# Side-chain changes in a nanobody against a RelE/ParE family toxin

The target was a type II toxin-antitoxin system RelE/ParE family toxin from Phyllobacteriaceae.

Target sequence: MKLVFLASTKPDLEWFRTYYEKIFPEGAGAARRQYVKAIDNIVFNPYIGRQVGMEGLRKFPVRKTPFAIVYEVFDDRVEIIRIWDQRADPELLELHEEAAVLE

Starting nanobody, numbered sequentially along the chain: QVQLVESGGGLVQAGGSLRLSCAASGFTISTHSMYWYRQAPGKEREWVAAINSSGDSTRYADSVKGRFTISRDNAKNTVYLQMNSLKPEDTAVYYCNVLRILWYDSNPDYWGQGTQVTVSA

Folding the sequences together gives this model.
Amino acid sequence: MKLVFLASTKPDLEWFRTYYEKIFPEGAGAARRQYVKAIDNIVFNPYIGRQVGMEGLRKFPVRKTPFAIVYEVFDDRVEIIRIWDQRADPELLELHEEAAVLE
Amino acid sequence: QVQLVESGGGLVQAGGSLRLSCAASGFTISTHSMYWYRQAPGKEREWVAAINSSGDSTRYADSVKGRFTISRDNAKNTVYLQMNSLKPEDTAVYYCNVLRILWYDSNPDYWGQGTQVTVSA
């Protein structure tokens, strides 16, 4: 199973990093470990997340953080679409057809 | 530096058993799923077994279900493959594998050097 991050994740990951560097630095190490566990769990079992919205879209929480991983499952890969701050305005959770593969 | 080192391979008669070990260094396996693959001569490398980070879920290729058991010992930073009821078609180099989840889109794939398993009729 191939793991792919869409370009839409770049601003999300920058916000995740900034949040734990500036706003809640005492939680940064634990949050990174939980992020790693969340992605690893998705790769191990892509159907672990809750189905949301459109078919094939799933959401899986980063434990003990306000963030969740929004991803899509394909036959040969998992695409990470957002690392979503669940406190943000839901309208900002946009799923674009033009998402690019990060490499 | 991340390293995976397999051991425990050898020559065994059909119907026999072997236990492979994969010792990891340069990271703790406790946050990552671990995988076994194998490659027979002239064939593509194929997935064999997987175990999640907590060890409470395992997955197997159909060709080895019921014969092989993957396990982990996080305290020793080691993954095991118990291979029972071995068949000549299990003859291959066996590889330990991890996909390390890092901070961003750089998620490197690490492989051991492999250990040879040869099953004679």

Every structure and every effect on binding described here was predicted by computer, and none was measured.

Mutant 1. With the starting nanobody as the reference, arginine 59 went to serine and tyrosine 104 to tryptophan, and the modelled interaction got far weaker. In CDR2, Arg59 had rested against the target's Phe44, while Tyr104 in CDR3 had only grazed the target's Phe5 and Leu13. The mutant could not be placed reliably on the toxin. Serine may have been too short to cover Phe44, or tryptophan too bulky for its site.

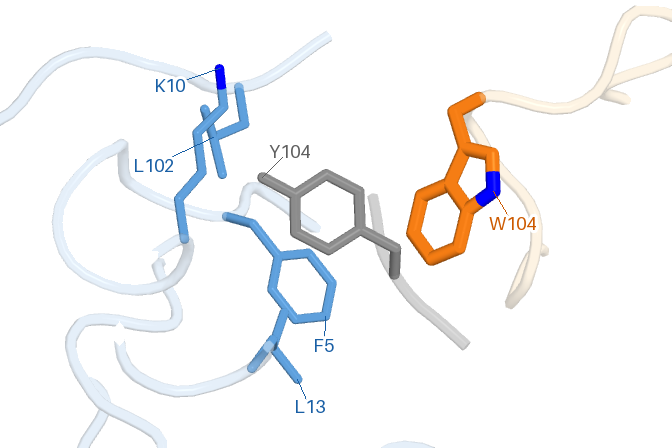
Tyrosine 104 to tryptophan near the target's Phe5, Lys10 and Leu13, with the old side chain in gray, the new one in orange and target residues in blue. These views use one predicted model apiece and draw its polar contacts as dashes; only those that persist from model to model count as bonds in the text.

Mutant 2. Changing alanine 50 to valine and tyrosine 104 to glutamine sent computed binding sharply down. Ala50 was another CDR2 residue lying against the target's Phe44, and a branched valine might have crowded that ring. Glutamine, meanwhile, took an aromatic surface out of CDR3. No dependable complex emerged, so neither explanation could be checked.

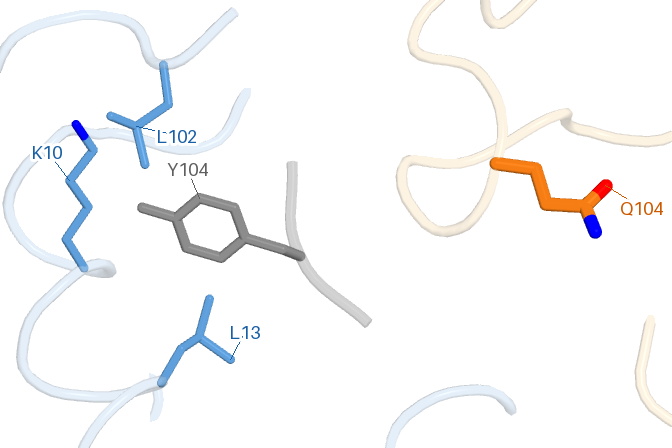
Tyrosine 104 to glutamine near the target's Lys10 and Leu13.

Mutant 3. Asparagine 52 to methionine, together with tyrosine 104 to arginine, underperformed badly in silico. Asn52 had also touched the target's Phe44. Methionine often suits an aromatic neighbour, but it is longer than asparagine, and the arginine added positive charge near a target surface already rich in it. Again the binding mode was uncertain. Each mutant so far had altered both CDR2 and position 104, so the cause could lie in either.

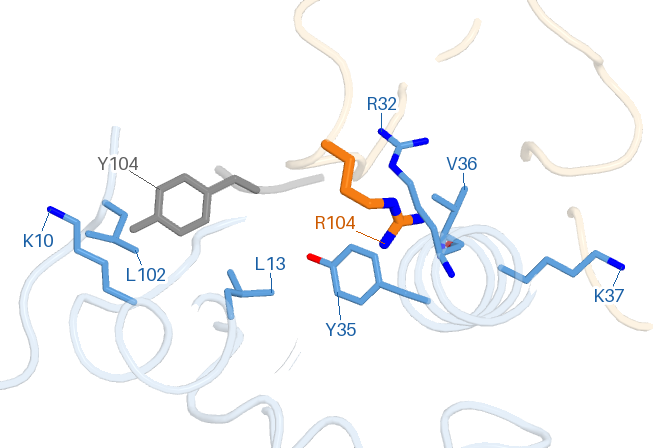
Tyrosine 104 to arginine, shown with target residues including Lys10, Leu13, Arg32 and Tyr35.

Mutant 4. When histidine 32 became tyrosine and asparagine 107 became histidine, the modelled interaction got stronger. In CDR1, His32 had merely brushed the target's Val36 and Asp40, whereas the larger tyrosine settled against Val36. In CDR3, His107 kept asparagine's contact with the target's Leu3, reached Phe5 as well, and hydrogen-bonded to the Leu3 backbone. Both rings plausibly helped by covering hydrophobic surface. This pair was carried forward as the new reference.

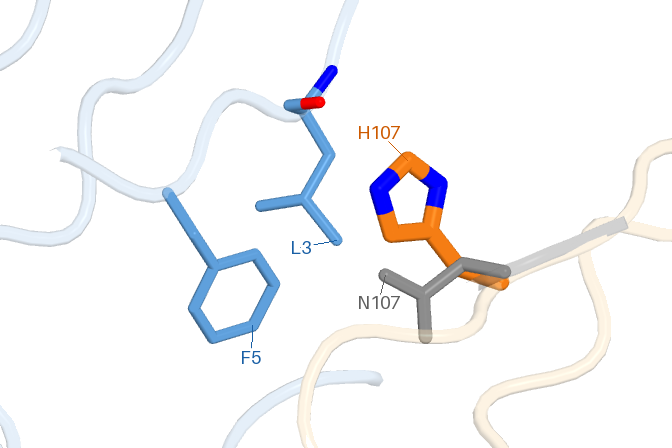
Asparagine 107 to histidine beside the target's Leu3 and Phe5.

Mutant 5. Computed binding fell steeply with serine 33 to tyrosine and isoleucine 51 to leucine. Ser33, in CDR1, had hydrogen-bonded to the target's Asp40 through both its backbone and its side chain, and had lain against Phe44. Ile51, in CDR2, had hardly reached Phe44. The mutant had no trustworthy placement. A large ring in serine's snug position seemed the likelier cause, although it was not tested alone.

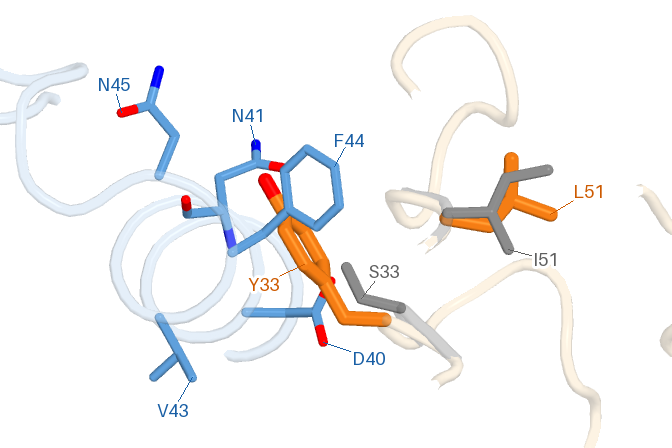
Serine 33 to tyrosine and isoleucine 51 to leucine, with the target's Asp40, Val43 and Phe44.

Mutant 6. Leucine 102 to glutamine and tryptophan 103 to glutamine left computed binding about level. At the tip of CDR3, Leu102 had skimmed the target's Arg32 and Tyr35, and Trp103 had pressed against both of those and Phe16. Neither glutamine held a lasting contact. However, the binder's Tyr104 now lay against the target's Phe16 and Tyr35, which suggested that one aromatic residue had stood in for another. The reference was kept.

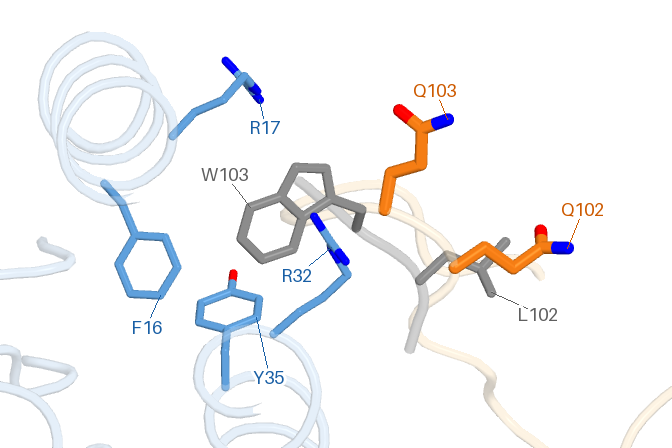
Leucine 102 and tryptophan 103, each to glutamine, near the target's Phe16, Arg17, Arg32 and Tyr35.

Mutant 7. The binder's tyrosine 35 went to histidine and its asparagine 52 to phenylalanine, and the mutant underperformed by a wide margin in silico. This tyrosine, in CDR1, had sat at the fringe of the target's Val43 and Phe44, while Asn52 met Phe44 directly. No convincing complex was found. As with methionine earlier, a larger hydrophobic side chain at 52 may not have fitted.

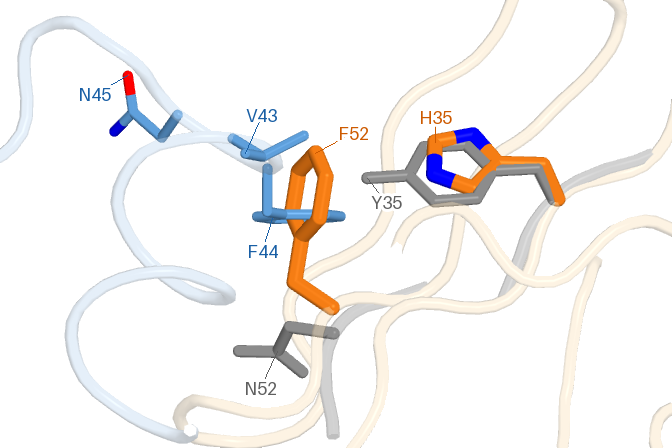
The binder's tyrosine 35 to histidine and asparagine 52 to phenylalanine, near the target's Val43, Phe44 and Asn45.

Mutant 8. With asparagine 52 to leucine and histidine 107 to leucine, the modelled interaction got much weaker, and the nanobody's position became uncertain. Leucine at 107 could not donate histidine's hydrogen bond to the backbone of the target's Leu3. Leucine at 52 is close to asparagine in size, hinting that polarity might matter as well as bulk beside the target's Phe44.

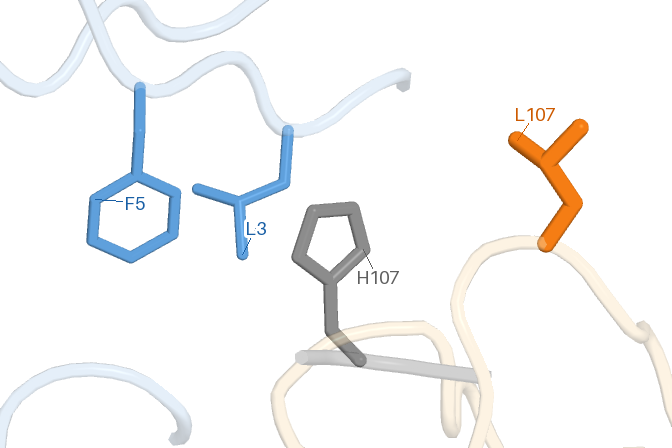
Histidine 107 to leucine beside the target's Leu3 and Phe5.

Mutant 9. Leucine 102 to methionine plus tryptophan 103 to serine lowered computed binding. Met102 traded faint contacts with the target's Arg32 and Tyr35 for an equally faint one with Val36. Ser103 retained only a trace of the Tyr35 contact and left Phe16 and Arg32 behind. Unlike in mutant 6, no neighbouring ring took over, which probably explained the different result.

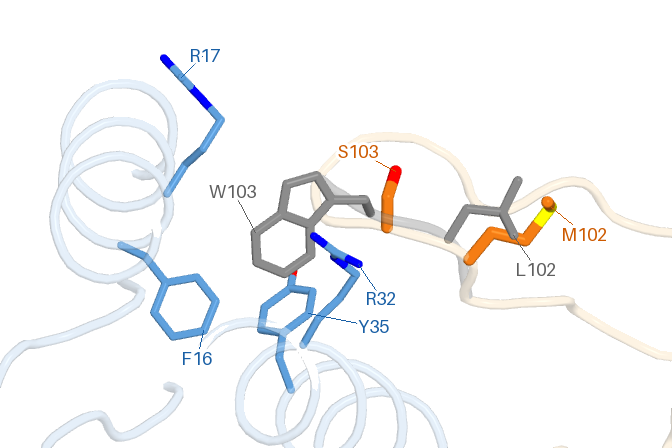
Leucine 102 to methionine and tryptophan 103 to serine, with the target's Phe16, Arg17, Arg32 and Tyr35.

Mutant 10. The combination of leucine 102 to proline and histidine 107 to arginine underperformed in silico. Pro102 actually engaged the target more than leucine had, lying against Phe5 and making a backbone hydrogen bond to Tyr35. Arg107, though, gave up histidine's hold on the target's Leu3 and Phe5. The rigid proline may have reshaped CDR3, and its new contacts apparently did not make up for those lost.

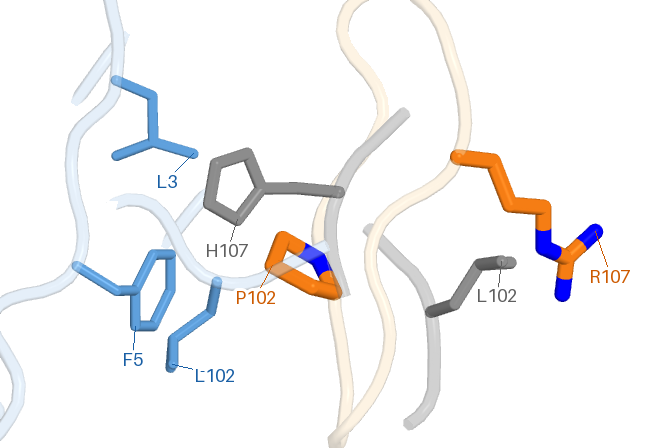
Leucine 102 to proline and histidine 107 to arginine, near the target's Leu3 and Phe5.

Mutant 11. Tyrosine 104 to phenylalanine and histidine 107 to tyrosine made the modelled interaction far weaker. In the reference, Tyr104 had leaned on the target's Arg17 and hydrogen-bonded to it, and phenylalanine lacks the hydroxyl for that bond. Tyrosine at 107 may have been too long to copy histidine's fit against the target's Leu3 and Phe5. Without a reliable complex, both ideas remained conjecture.

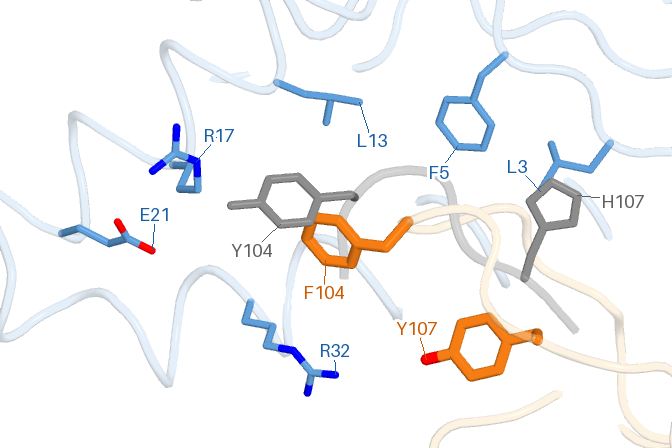
Tyrosine 104 to phenylalanine and histidine 107 to tyrosine, with target residues including Leu3, Phe5, Arg17 and Glu21.

Mutant 12. Arginine 100 went to leucine and leucine 102 to aspartate, and computed binding went up. Position 100, in CDR3, had no persistent contact before or after. Asp102 replaced a glancing touch with a salt bridge to the target's Arg32. Nearby, Trp103 gained a backbone hydrogen bond to the target's Arg17 and a contact with Ala31, and Tyr104 hydrogen-bonded to Glu21. Both changes made the loop more negative, which likely suited this arginine-rich surface. The mutant became the reference.

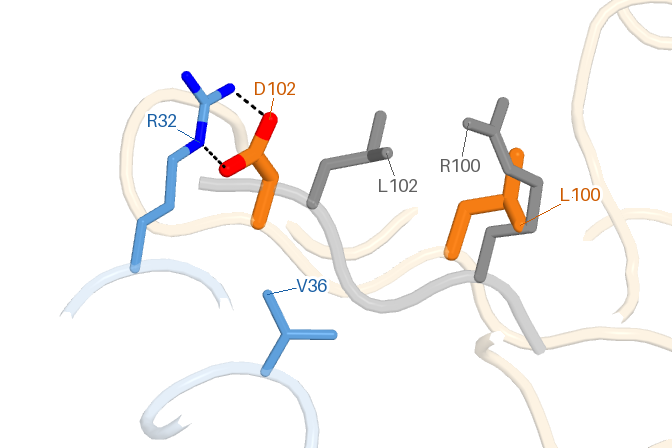
Leucine 102 to aspartate and arginine 100 to leucine, near the target's Arg32 and Val36.

Mutant 13. A large drop in computed binding followed serine 33 to threonine and tyrosine 104 to phenylalanine. Thr33 preserved serine's hydrogen bonds to the target's Asp40 and its contact with Phe44. Phe104 stayed against the target's Arg17 but lost Arg32 and the hydrogen bond to Glu21, and the binder's Leu99 came away from the target's Val43. These modest differences did not fully explain so large a drop.

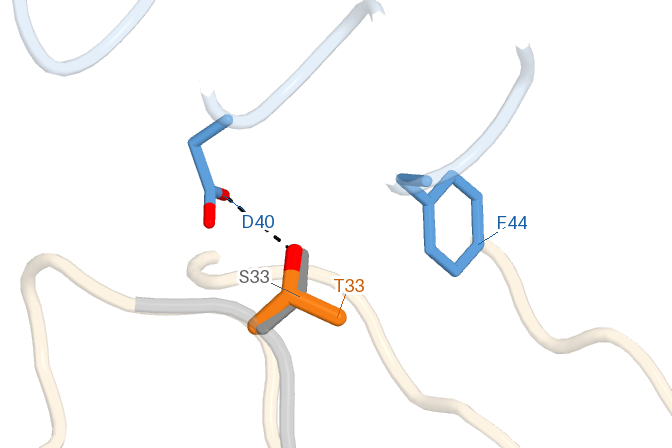
Serine 33 to threonine beside the target's Asp40 and Phe44.

Mutant 14. Tyrosine 104 to aspartate, paired with aspartate 105 to glycine, outperformed the reference in silico. Asp104 gave up tyrosine's contacts with the target's Arg32 and Glu21 and only skimmed Leu13 and Arg17. Gly105 lightly touched the target's Phe5, Leu13 and Tyr35, where aspartate had held no stable contact, and Trp103 extended to the target's Ala28. The contacts offered only a partial explanation. Perhaps glycine let the loop seat its tryptophan better, while the negative charge moved nearer Arg17. Both changes joined the reference.

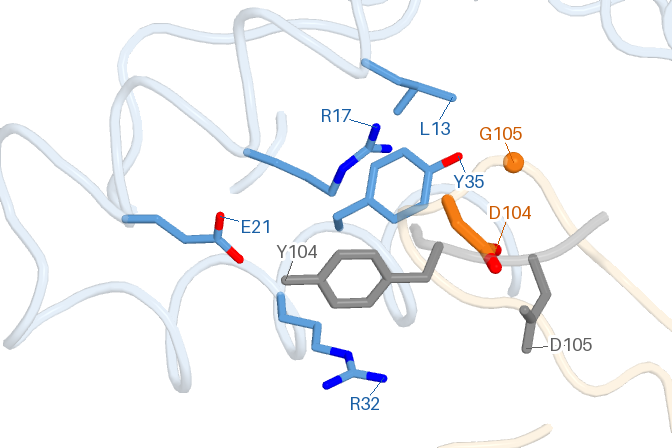
Tyrosine 104 to aspartate and aspartate 105 to glycine, with the target's Leu13, Arg17, Glu21, Arg32 and Tyr35.

Mutant 15. After serine 33 to isoleucine and serine 57 to lysine, the modelled interaction was much weaker. Ile33 lay against the target's Asp40, Val43 and Phe44, but the hydrogen bonds to Asp40 were gone. Lys57, in CDR2, kept the Phe44 contact and added a hydrogen bond to the target's Asn41. The nanobody seemed to shift: Trp47, Arg59 and Ile101 found new partners, while Thr31 and Tyr32 left the target's Val36 and Leu99 left its Val43. The added contacts apparently could not replace the original seating.

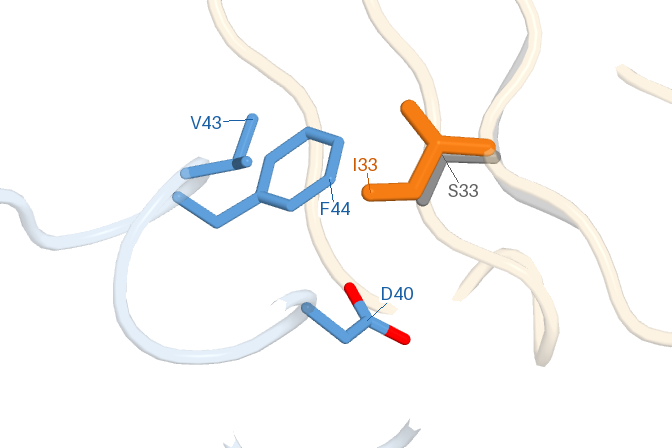
Serine 33 to isoleucine beside the target's Asp40, Val43 and Phe44.

Mutant 16. Computed binding went down with alanine 50 to serine and aspartate 102 to leucine. Ser50 still met the target's Phe44. Leu102 lost the salt bridge to the target's Arg32 and only grazed Tyr35, and Trp103 slipped off Ala28. Ile101 did reach the target's Tyr35, and His107 recovered a hydrogen bond to the Leu3 backbone that the reference no longer made. Read alongside mutant 12, the result supported a role for the salt bridge without isolating it.

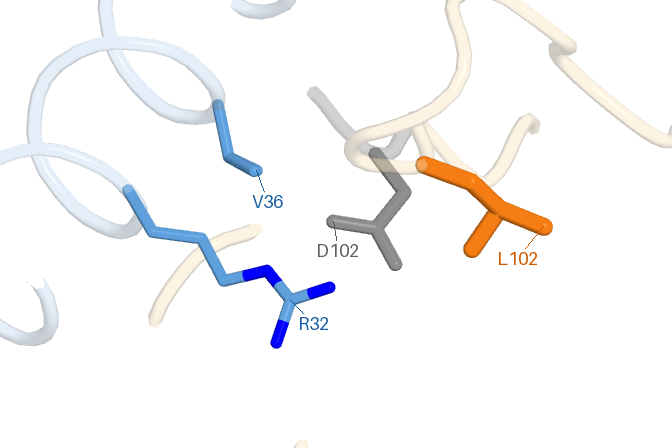
Aspartate 102 to leucine near the target's Arg32 and Val36.

Mutant 17. Leucine 99 to phenylalanine with histidine 107 to lysine underperformed in silico. At the base of CDR3, Leu99 had spanned the target's Leu3 and Val43, but phenylalanine kept only Val43. Lys107 touched the target's Leu3 and Phe5, as histidine had. The binder's Tyr35 gained a hydrogen bond to the backbone of the target's Phe44, while Thr31 lost the target's Val36. The larger ring at 99 may have nudged the nanobody out of position.

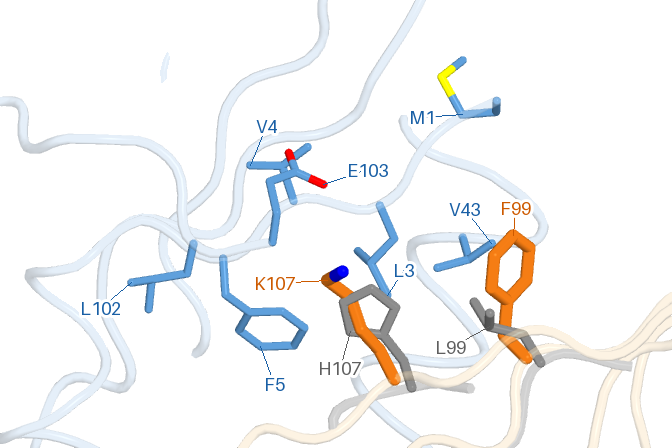
Leucine 99 to phenylalanine and histidine 107 to lysine, with target residues including Leu3, Phe5 and Val43.

Mutant 18. Changing isoleucine 51 to lysine and histidine 107 to arginine weakened the modelled interaction. Position 51 remained at the very edge of the target's Phe44. Arg107 kept the contacts with the target's Leu3 and Phe5 and added a hydrogen bond to the Leu3 backbone, so the contacts did not account for the decline. Extra positive charge, or disturbed packing within the nanobody at 51, might have been responsible.

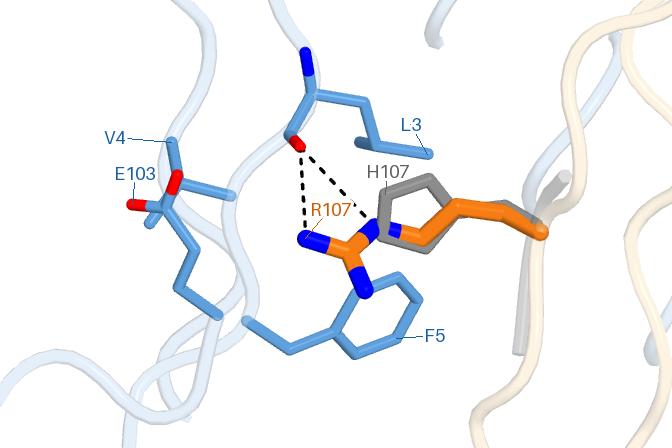
Histidine 107 to arginine near the target's Leu3, Val4 and Phe5.

The best design overall was mutant 14, which far outperformed the starting nanobody in silico and had a confidently predicted interface. It carried histidine 32 to tyrosine, arginine 100 to leucine, leucine 102 to aspartate, tyrosine 104 to aspartate, aspartate 105 to glycine and asparagine 107 to histidine.

Final sequence: QVQLVESGGGLVQAGGSLRLSCAASGFTISTYSMYWYRQAPGKEREWVAAINSSGDSTRYADSVKGRFTISRDNAKNTVYLQMNSLKPEDTAVYYCNVLLIDWDGSHPDYWGQGTQVTVSA

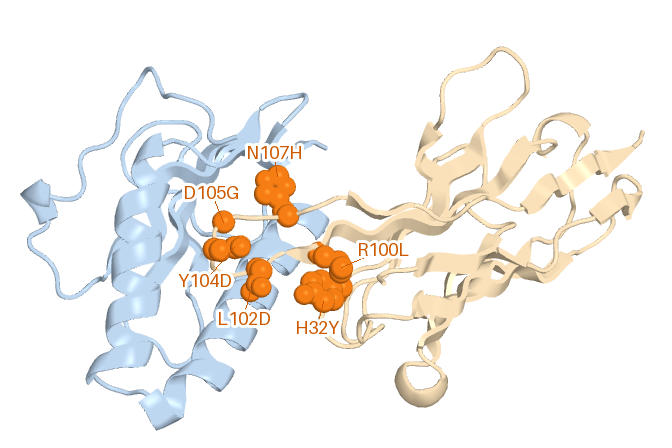
The final complex, with the target in pale blue, the binder in pale orange and the side chains that differ from the start as orange spheres.

So what did this target want? Because the changes came in pairs, the preferences at single positions remained inferences. Around the target's Asp40 and Phe44, the predictions favored leaving things alone: a small, hydrogen-bonding Ser33, with Ala50, Asn52, Ser57 and Arg59 gathered around the phenylalanine ring. Along the target's Val36, Ile39 and Val43, they favored close packing by Thr31, a tyrosine at 32, and the aliphatic Leu99 and Ile101. At the target's Leu3 and Phe5, they favored a compact, polar histidine ring at 107.

At the tip of CDR3, the predictions favored an acid at 102 facing the target's Arg32, and a large aromatic residue, Trp103, covering the helical surface formed by the target's Phe16, Arg17, Ala28, Ala31, Arg32 and Tyr35. Aspartate and glycine at 104 and 105 did well together despite making little direct contact.

The predictions argued against anything larger than serine at 33, hydrophobic replacements at 52, and removing Trp103 without another ring to take its place. Every mutant that introduced an arginine or lysine also had lower computed binding, so added positive charge looked like something to avoid.